The target is a DNA-binding protein from Nitrobacteraceae.

Target sequence: MDAATTPLNALPETLAGRLTLGAIARLDPETLLHEHEAAEVLLHSKRTLERWRSLGKGPKAKKIGARRVAYTVGAVLEFAGVAA

Starting nanobody, numbered sequentially along the chain: QVQLQESGGGLVQAGDSLRLSCTTSGSGYRILVTGWFRQAPGEEREFGASIDSYGETDYADSVKGRFTISRDNAKNTVYLQMNSLKAEDTAVYYCAAIVRSLTRPGLVLQYWGQGTQVTVSS

Predicted structure:
Amino acid sequence: MDAATTPLNALPETLAGRLTLGAIARLDPETLLHEHEAAEVLLHSKRTLERWRSLGKGPKAKKIGARRVAYTVGAVLEFAGVAA
Amino acid sequence: QVQLQESGGGLVQAGDSLRLSCTTSGSGYRILVTGWFRQAPGEEREFGASIDSYGETDYADSVKGRFTISRDNAKNTVYLQMNSLKAEDTAVYYCAAIVRSLTRPGLVLQYWGQGTQVTVSS
Repeated sequence: MDAATTPLNALPETLAGRLTLGAIARLDPETLLHEHEAAEVLLHSKRTLERWRSLGKGPKAKKIGARRVAYTVGAVLEFAGVAA
Repeated sequence: QVQLQESGGGLVQAGDSLRLSCTTSGSGYRILVTGWFRQAPGEEREFGASIDSYGETDYADSVKGRFTISRDNAKNTVYLQMNSLKAEDTAVYYCAAIVRSLTRPGLVLQYWGQGTQVTVSS
């Protein structure tokens, strides 16, 4: 459904099927991403997302257990639109 | 529509430097983040470095201190200066950008280049 919003030359074949903003936009907004997945989508290091979280910045994290965090697709998309 | 074009790849010796360029073309958008990823044969793609619209930079631990990302807004070009190159830096380097449409409110898109090969020999 959203394939027309992702230009072919913007997502080379060698990266097809990897997590991108276009790919996650098709998922349920409540779908959870691991921190390294959110980082890849946002073009940042996992360490940067960890640092943002400790400073109260970045996409809103969701705690999933005692020591693990995740990010909803919705939170990542919202942050990407605001980070400008 | 936005297009990214990498250039500057090639074959170099360990210890050498190389500068990659990522030039963005197209109109009706604002670049939010530009980044470099790399993929060695048989490996998953990995983050290298990125620079946002405020000039804040981010680096993977494996390249921090050796690589420098920078931007020339007048040329719509982001550079990756790679110093003290090692054999393990051998990879195809891809640039990618997250952009905001200036003509379609709320639309954010992600574009990738075709990649440029960097080969570091001993």

All structures and outcomes described here are computational predictions, not laboratory measurements.

## Mutant 1: position 50

Ser50 to Pro, in the binder's CDR2, is predicted to diminish binding sharply relative to the starting design, which serves as the template until a mutant improves on it. Ser50 hydrogen-bonds to the backbone of target Leu43, whereas the mutant cannot be placed reliably on the target. Proline has no hydroxyl and constrains the backbone, and either difference could be responsible.

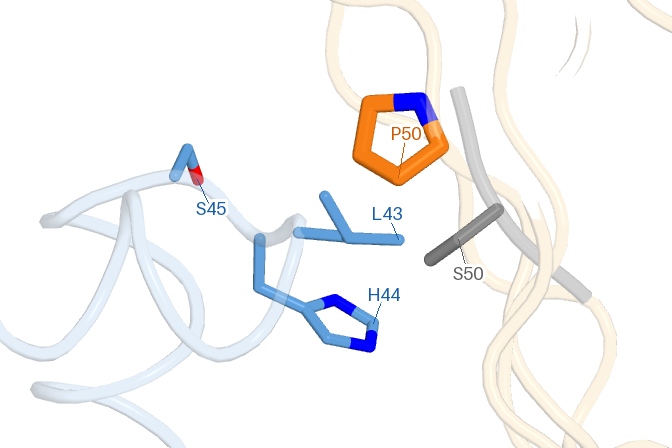
Ser50 to Pro near target Leu43, His44 and Ser45, with the old side chain gray, the new one orange and target residues blue. Only one of the repeated predictions is pictured each time, with dashes for its possible hydrogen bonds; some don't hold up in repeat predictions, and the text doesn't count them.

## Mutant 2: position 35

A large drop in predicted binding follows Gly35 to Pro in CDR1. The glycine only grazes target Leu43, yet its replacement leaves no dependable model of the complex. The proline ring may crowd this spot or distort the binder's strand.

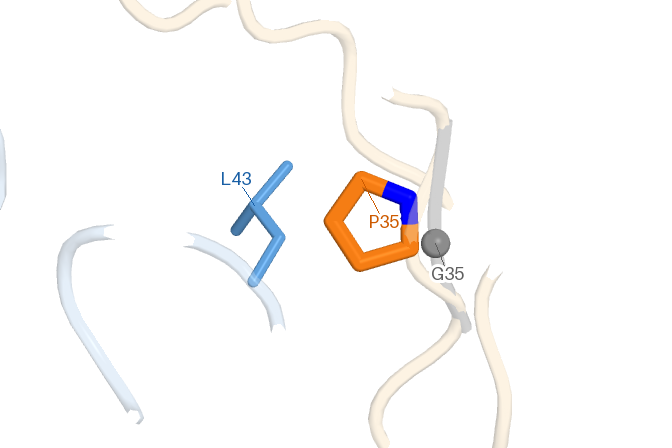
Gly35 to Pro, overlaid on the template's pose, beside target Leu43.

## Mutant 3: position 53

Ser53 to Lys in CDR2 is predicted to boost binding, and this mutant becomes the template. Neither serine nor lysine holds a lasting contact with the target, so the contacts do not explain the gain.

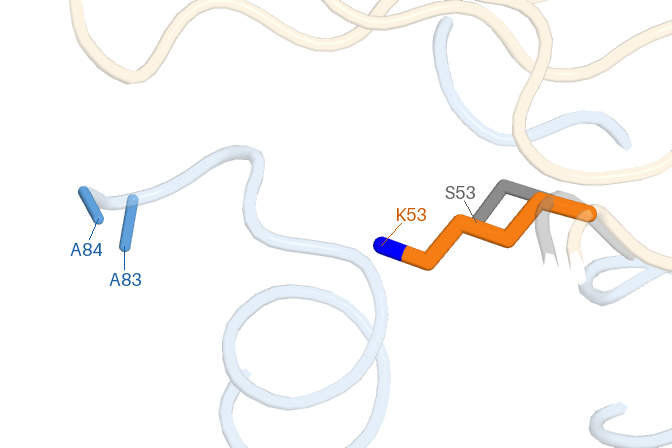
Ser53 to Lys, with target Ala83 and Ala84.

## Mutant 4: position 97

Changing Ala97 to Phe in CDR3 diminishes predicted binding, so alanine stays. Both residues merely brush target Leu43. The aromatic ring adds bulk without improving that contact and may instead disturb the binder's own packing.

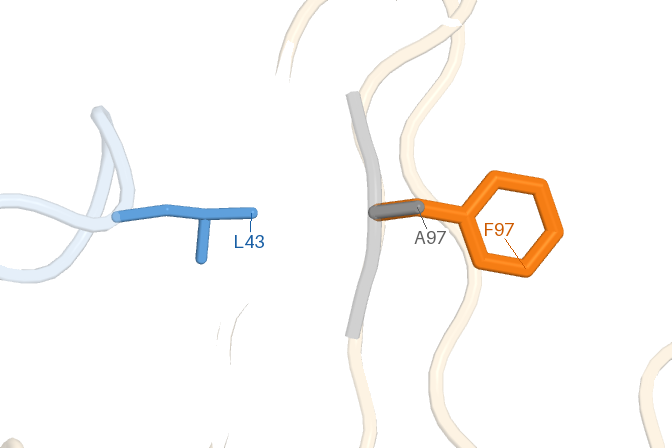
Ala97 to Phe beside target Leu43.

## Mutant 5: position 50

With Ser50 to Leu, binding is predicted to diminish greatly. Leucine cannot reproduce the serine's hydrogen bond to the backbone of target Leu43, and the binder's placement becomes uncertain. Together with the proline result, this suggests that the site needs a small polar side chain.

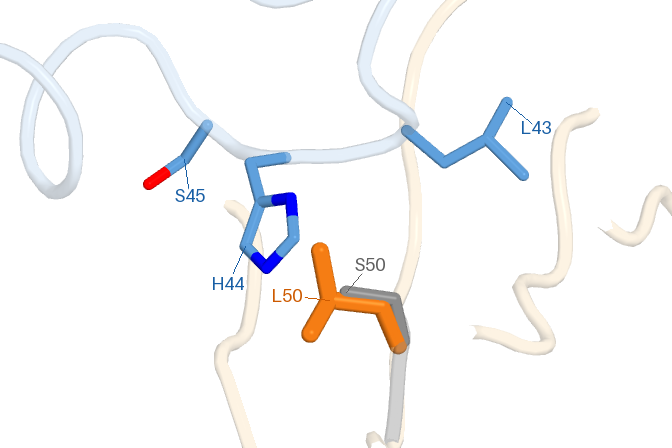
Ser50 to Leu, overlaid on the template's pose, near target Leu43, His44 and Ser45.

## Mutant 6: position 105

Pro105 to Asp in CDR3 leaves predicted binding essentially unchanged and is not retained. Neither residue engages the target consistently, which may be why the position tolerates both a negative charge and the loss of the ring.

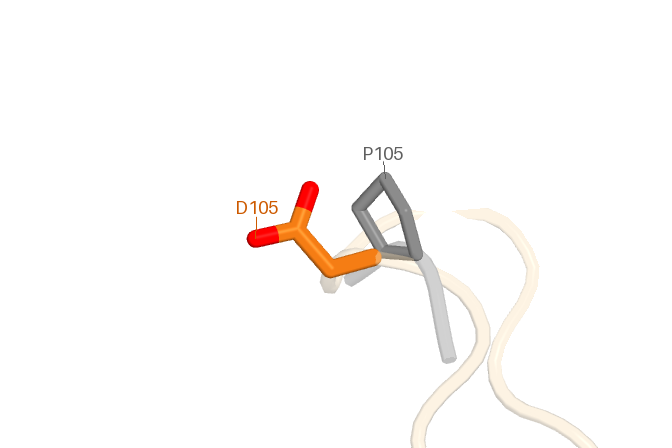
Pro105 to Asp, with the template overlaid on the mutant's pose and no target residue near enough to draw.

## Mutant 7: positions 106 and 110

Together, Gly106 to Asp and Gln110 to Glu in CDR3 are predicted to diminish binding severely. Gly106 has no regular target partner, but Gln110 lies against target Thr20 and Leu21 and hydrogen-bonds to the backbone of Leu21 and Val41. No reliable complex emerges for the mutant. Glutamate lacks the amide's hydrogen-bond donor and aspartate restricts the loop more than glycine, but this mutant cannot separate the effects.

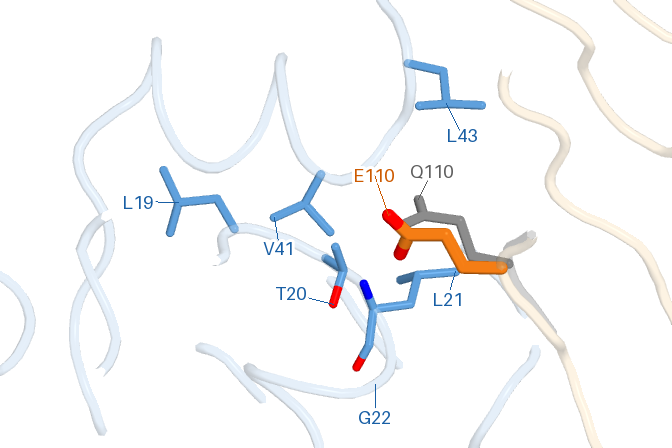
Gln110 to Glu, overlaid on the template's pose, among target residues including Thr20, Leu21 and Val41.

## Mutant 8: position 35

Gly35 to Trp is predicted to diminish binding steeply. Where glycine makes only glancing contact with target Leu43, tryptophan leaves the binder without a well-defined position. As with proline, there is probably too little room for the side chain.

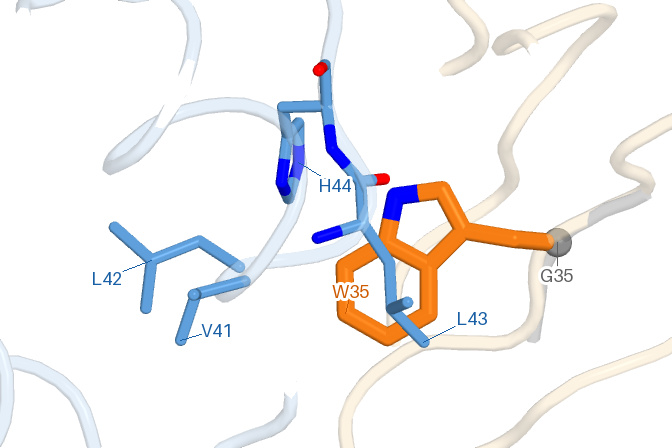
Gly35 to Trp, overlaid on the template's pose, near target Val41 through His44.

## Mutant 9: positions 58 and 59

Predicted binding falls markedly when Asp58 to Gln is combined with Tyr59 to Glu in CDR2. Asp58 rests against target His44 and Ser45 and hydrogen-bonds to Ser45, including its backbone, and to Thr48. Tyr59 just reaches Ser45. The mutant has no trustworthy bound arrangement. A short carboxylate is well suited to accepting bonds from backbone amides and hydroxyls, so losing Asp58 is a plausible cause, although neither mutation is tested alone.

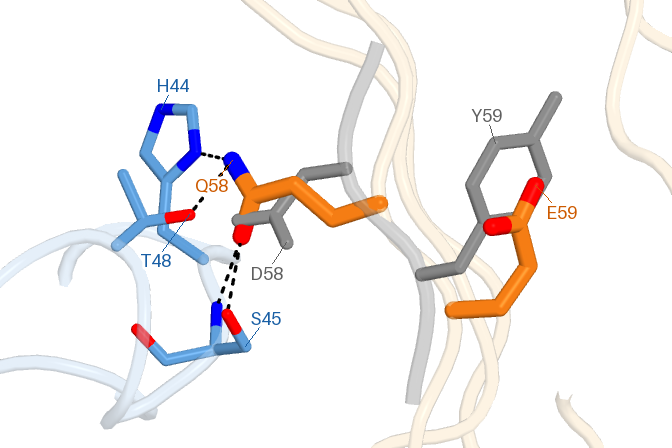
Asp58 to Gln and Tyr59 to Glu, with target His44, Ser45 and Thr48.

## Mutant 10: position 33

Shortening Val33 to Ala in CDR1 is predicted to diminish binding substantially. Valine nestles against target Leu43 and His44, while the alanine mutant fails to settle on the target. Removing the branched side chain probably leaves a gap in the hydrophobic packing.

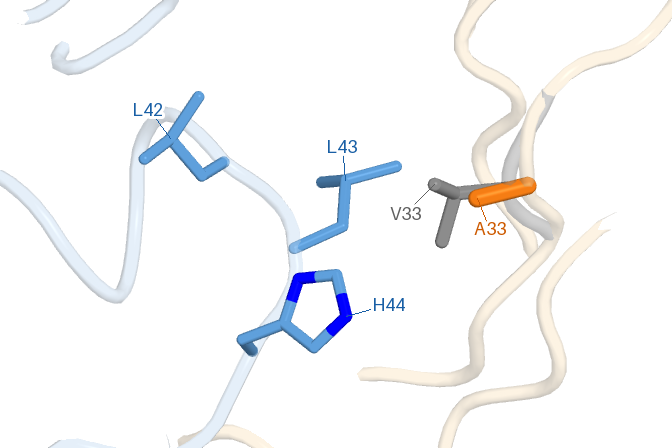
Val33 to Ala, overlaid on the template's pose, near target Leu42, Leu43 and His44.

## Mutant 11: position 107

Leu107 to Lys in CDR3 boosts predicted binding and joins Lys53 in the template. The position has no persistent target contact before or after. A charged side chain may suit an exposed part of the loop better than leucine does, but the contacts offer no explanation.

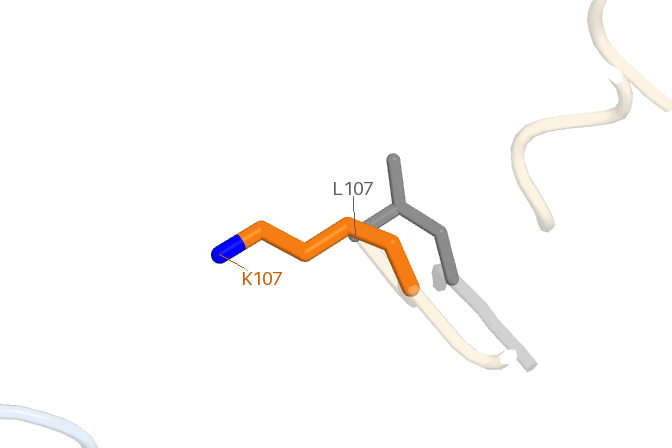
Leu107 to Lys, with no target residue close enough to show.

## Mutant 12: positions 54 and 59

Binding is predicted to stay about level with Tyr54 to Thr and Tyr59 to Asn in CDR2, and the template is kept. Position 54 makes no stable target contact in either form, and Asn59 skims target Ser45 as the tyrosine does. Neither ring appears essential. This adds to the suspicion around Asp58 in mutant 9, though glutamate at 59 could carry its own penalty.

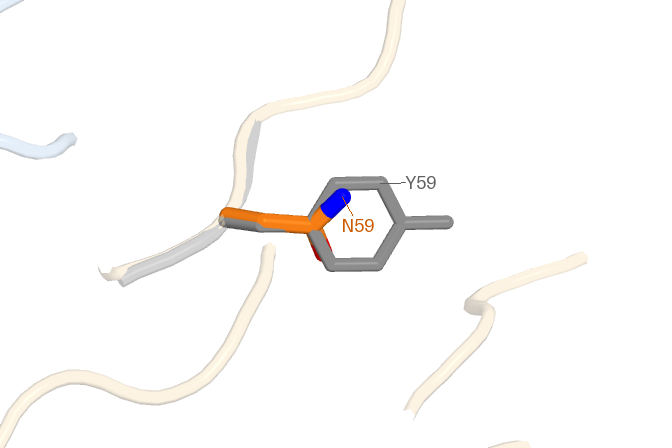
Tyr59 to Asn, with the template overlaid on the mutant's pose and no target residue within drawing range.

## Mutant 13: positions 33 and 108

Pairing Val33 to Leu in CDR1 with Val108 to Ser in CDR3 is predicted to diminish binding considerably. In the template, Val33 meets target Leu43 and His44, and Val108 meets target Ala80. The mutant's binding mode is unresolved. Leucine changes the shape of one hydrophobic contact and serine makes the other polar, so either could contribute.

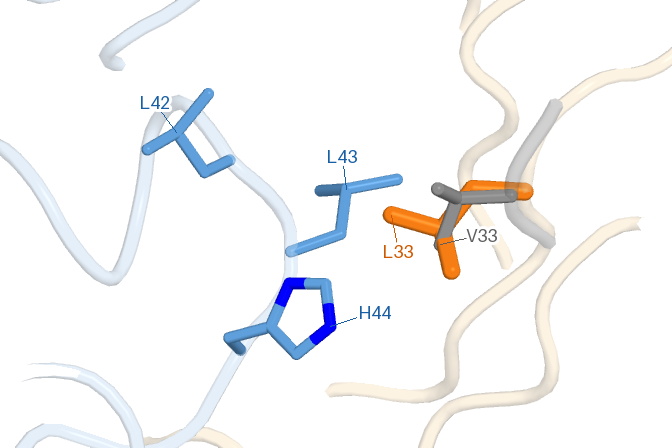
Val33 to Leu near target Leu42, Leu43 and His44.

## Mutant 14: positions 32 and 105

Leu32 to Asn in CDR1 and Pro105 to Gly in CDR3 are jointly predicted to boost binding, and both enter the template. Asn32 keeps the leucine's contact with target Ala84, and Gly105, like the proline, has no sustained target contact. Elsewhere, binder Val108 gains a contact with Ala84. A more flexible CDR3 or a more polar neighbor for the end of the target chain could help, but neither mutation can be credited alone.

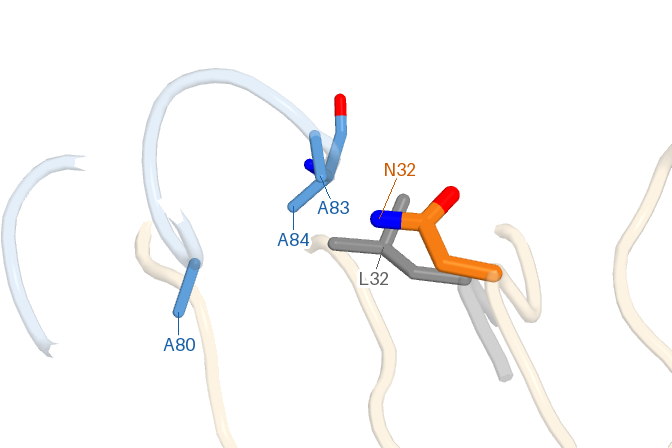
Leu32 to Asn, with target Ala80, Ala83 and Ala84.

## Mutant 15: position 110

On its own, Gln110 to Glu is predicted to diminish binding strongly. Glutamate still lies against target Thr20 and Leu21 and keeps the hydrogen bond to the Leu21 backbone, but loses the one to Val41. This fits a need for glutamine's amide, which can both donate and accept hydrogen bonds, and it could also account for mutant 7. A new bond from binder Lys53 to the backbone of target Ala84 does not compensate.

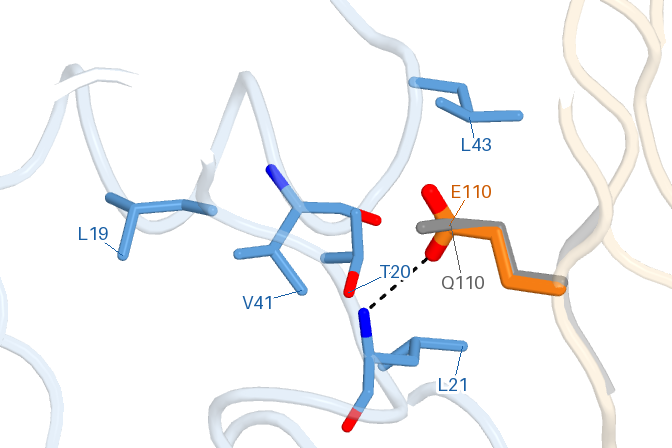
Gln110 to Glu among target Leu19, Thr20, Leu21, Val41 and Leu43.

## Mutant 16: position 33

Val33 to Leu, now without a second mutation, greatly diminishes predicted binding. Valine contacts target Leu43 in this template, while leucine reaches His44 as well, and binder Asn32 gains a hydrogen bond to the backbone of target Ala84. The added contacts do not explain the loss. Since alanine also fares poorly, the site probably depends on valine's particular size and branching.

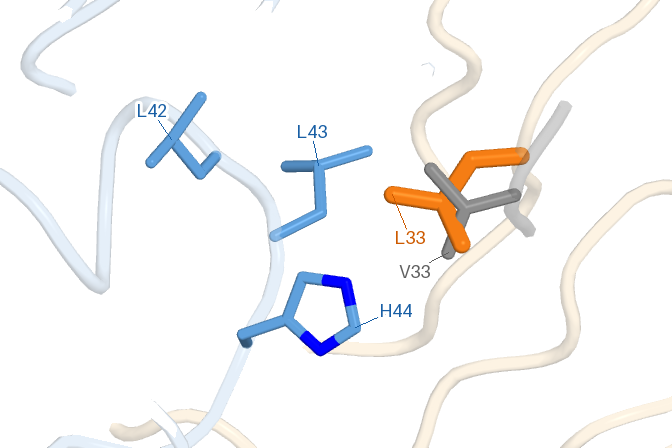
Val33 to Leu beside target Leu42, Leu43 and His44.

## Mutant 17: position 35

For Gly35 to Lys, the prediction is much diminished binding. The glycine's light contact with target Leu43 gives way to a complex that cannot be modelled with confidence. Proline, tryptophan and lysine differ widely in chemistry, so their shared result points to a lack of space.

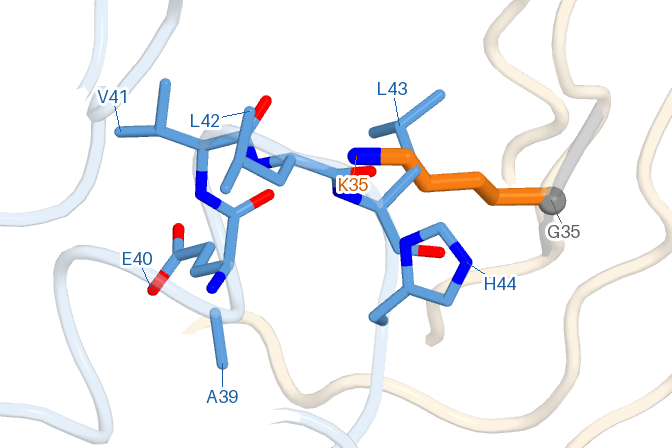
Gly35 to Lys, overlaid on the template's pose, near target Ala39 through His44.

## Mutant 18: position 108

Enlarging Val108 to Tyr in CDR3 is predicted to diminish binding heavily. Tyrosine preserves the valine's contacts with target Ala80, Gly81 and Ala84 and adds backbone hydrogen bonds to Gly81 and Ala84, while binder Lys53 also bonds to Ala84. However, binder Arg100 loses its bonds to the Gly81 and Ala84 backbone, and Gln110 loses its bond to target Leu21. The larger ring appears to make its contacts at the expense of its neighbors.

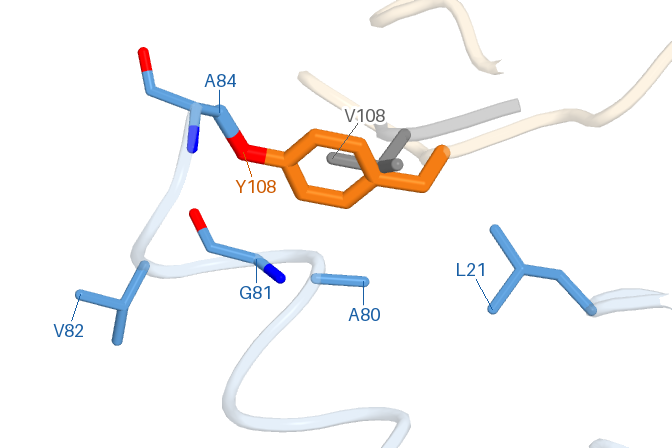
Val108 to Tyr, with target Leu21, Ala80, Gly81, Val82 and Ala84.

## The resulting design

The best design is mutant 14, which carries Leu32 to Asn, Ser53 to Lys, Pro105 to Gly and Leu107 to Lys. It has a confidently modelled interface and is predicted to bind far better than the starting nanobody.

Final sequence: QVQLQESGGGLVQAGDSLRLSCTTSGSGYRINVTGWFRQAPGEEREFGASIDKYGETDYADSVKGRFTISRDNAKNTVYLQMNSLKAEDTAVYYCAAIVRSLTRGGKVLQYWGQGTQVTVSS

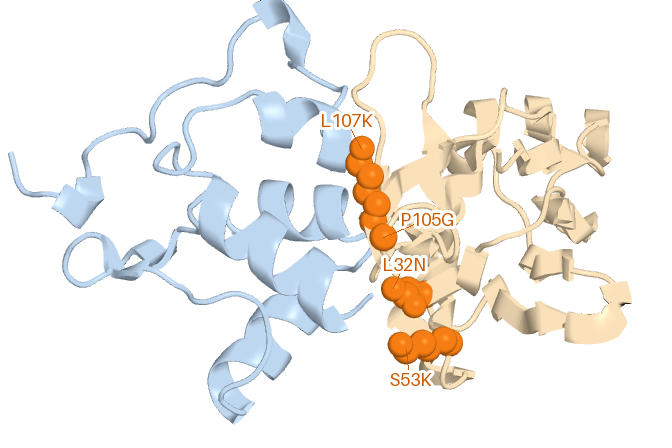
The whole final complex, with the target pale blue, the binder pale orange and side chains that differ from the start as orange spheres.

The predictions favor a close hydrophobic fit around target Leu43, supplied by binder Val33, Phe37, Phe47, Ala96 and Ile98. Of these, only Val33 is mutated, and it is preferred to both a smaller and a larger side chain. Nearby, glycine is favored at 35 and alanine at 97.

The polar contacts appear to need a small hydroxyl at binder position 50 for the target Leu43 backbone, and a neutral amide at 110 for the Leu21 and Val41 backbone. Binder Asp58, facing target Ser45 and Thr48, is probably worth keeping, and the untested Asp61 forms a salt bridge with target Arg47. At the end of the target chain, the predictions favor compact Val108, which leaves room for Arg100 to bond to target Gly81 and Ala84.

Predicted gains come from the margins, through lysines at binder positions 53 and 107 and the pairing of Asn32 with Gly105. The changes to avoid are added bulk at 35, 97 or 108, resizing at 33, a nonpolar residue at 50 and glutamate at 110, even where the mutant gains new contacts.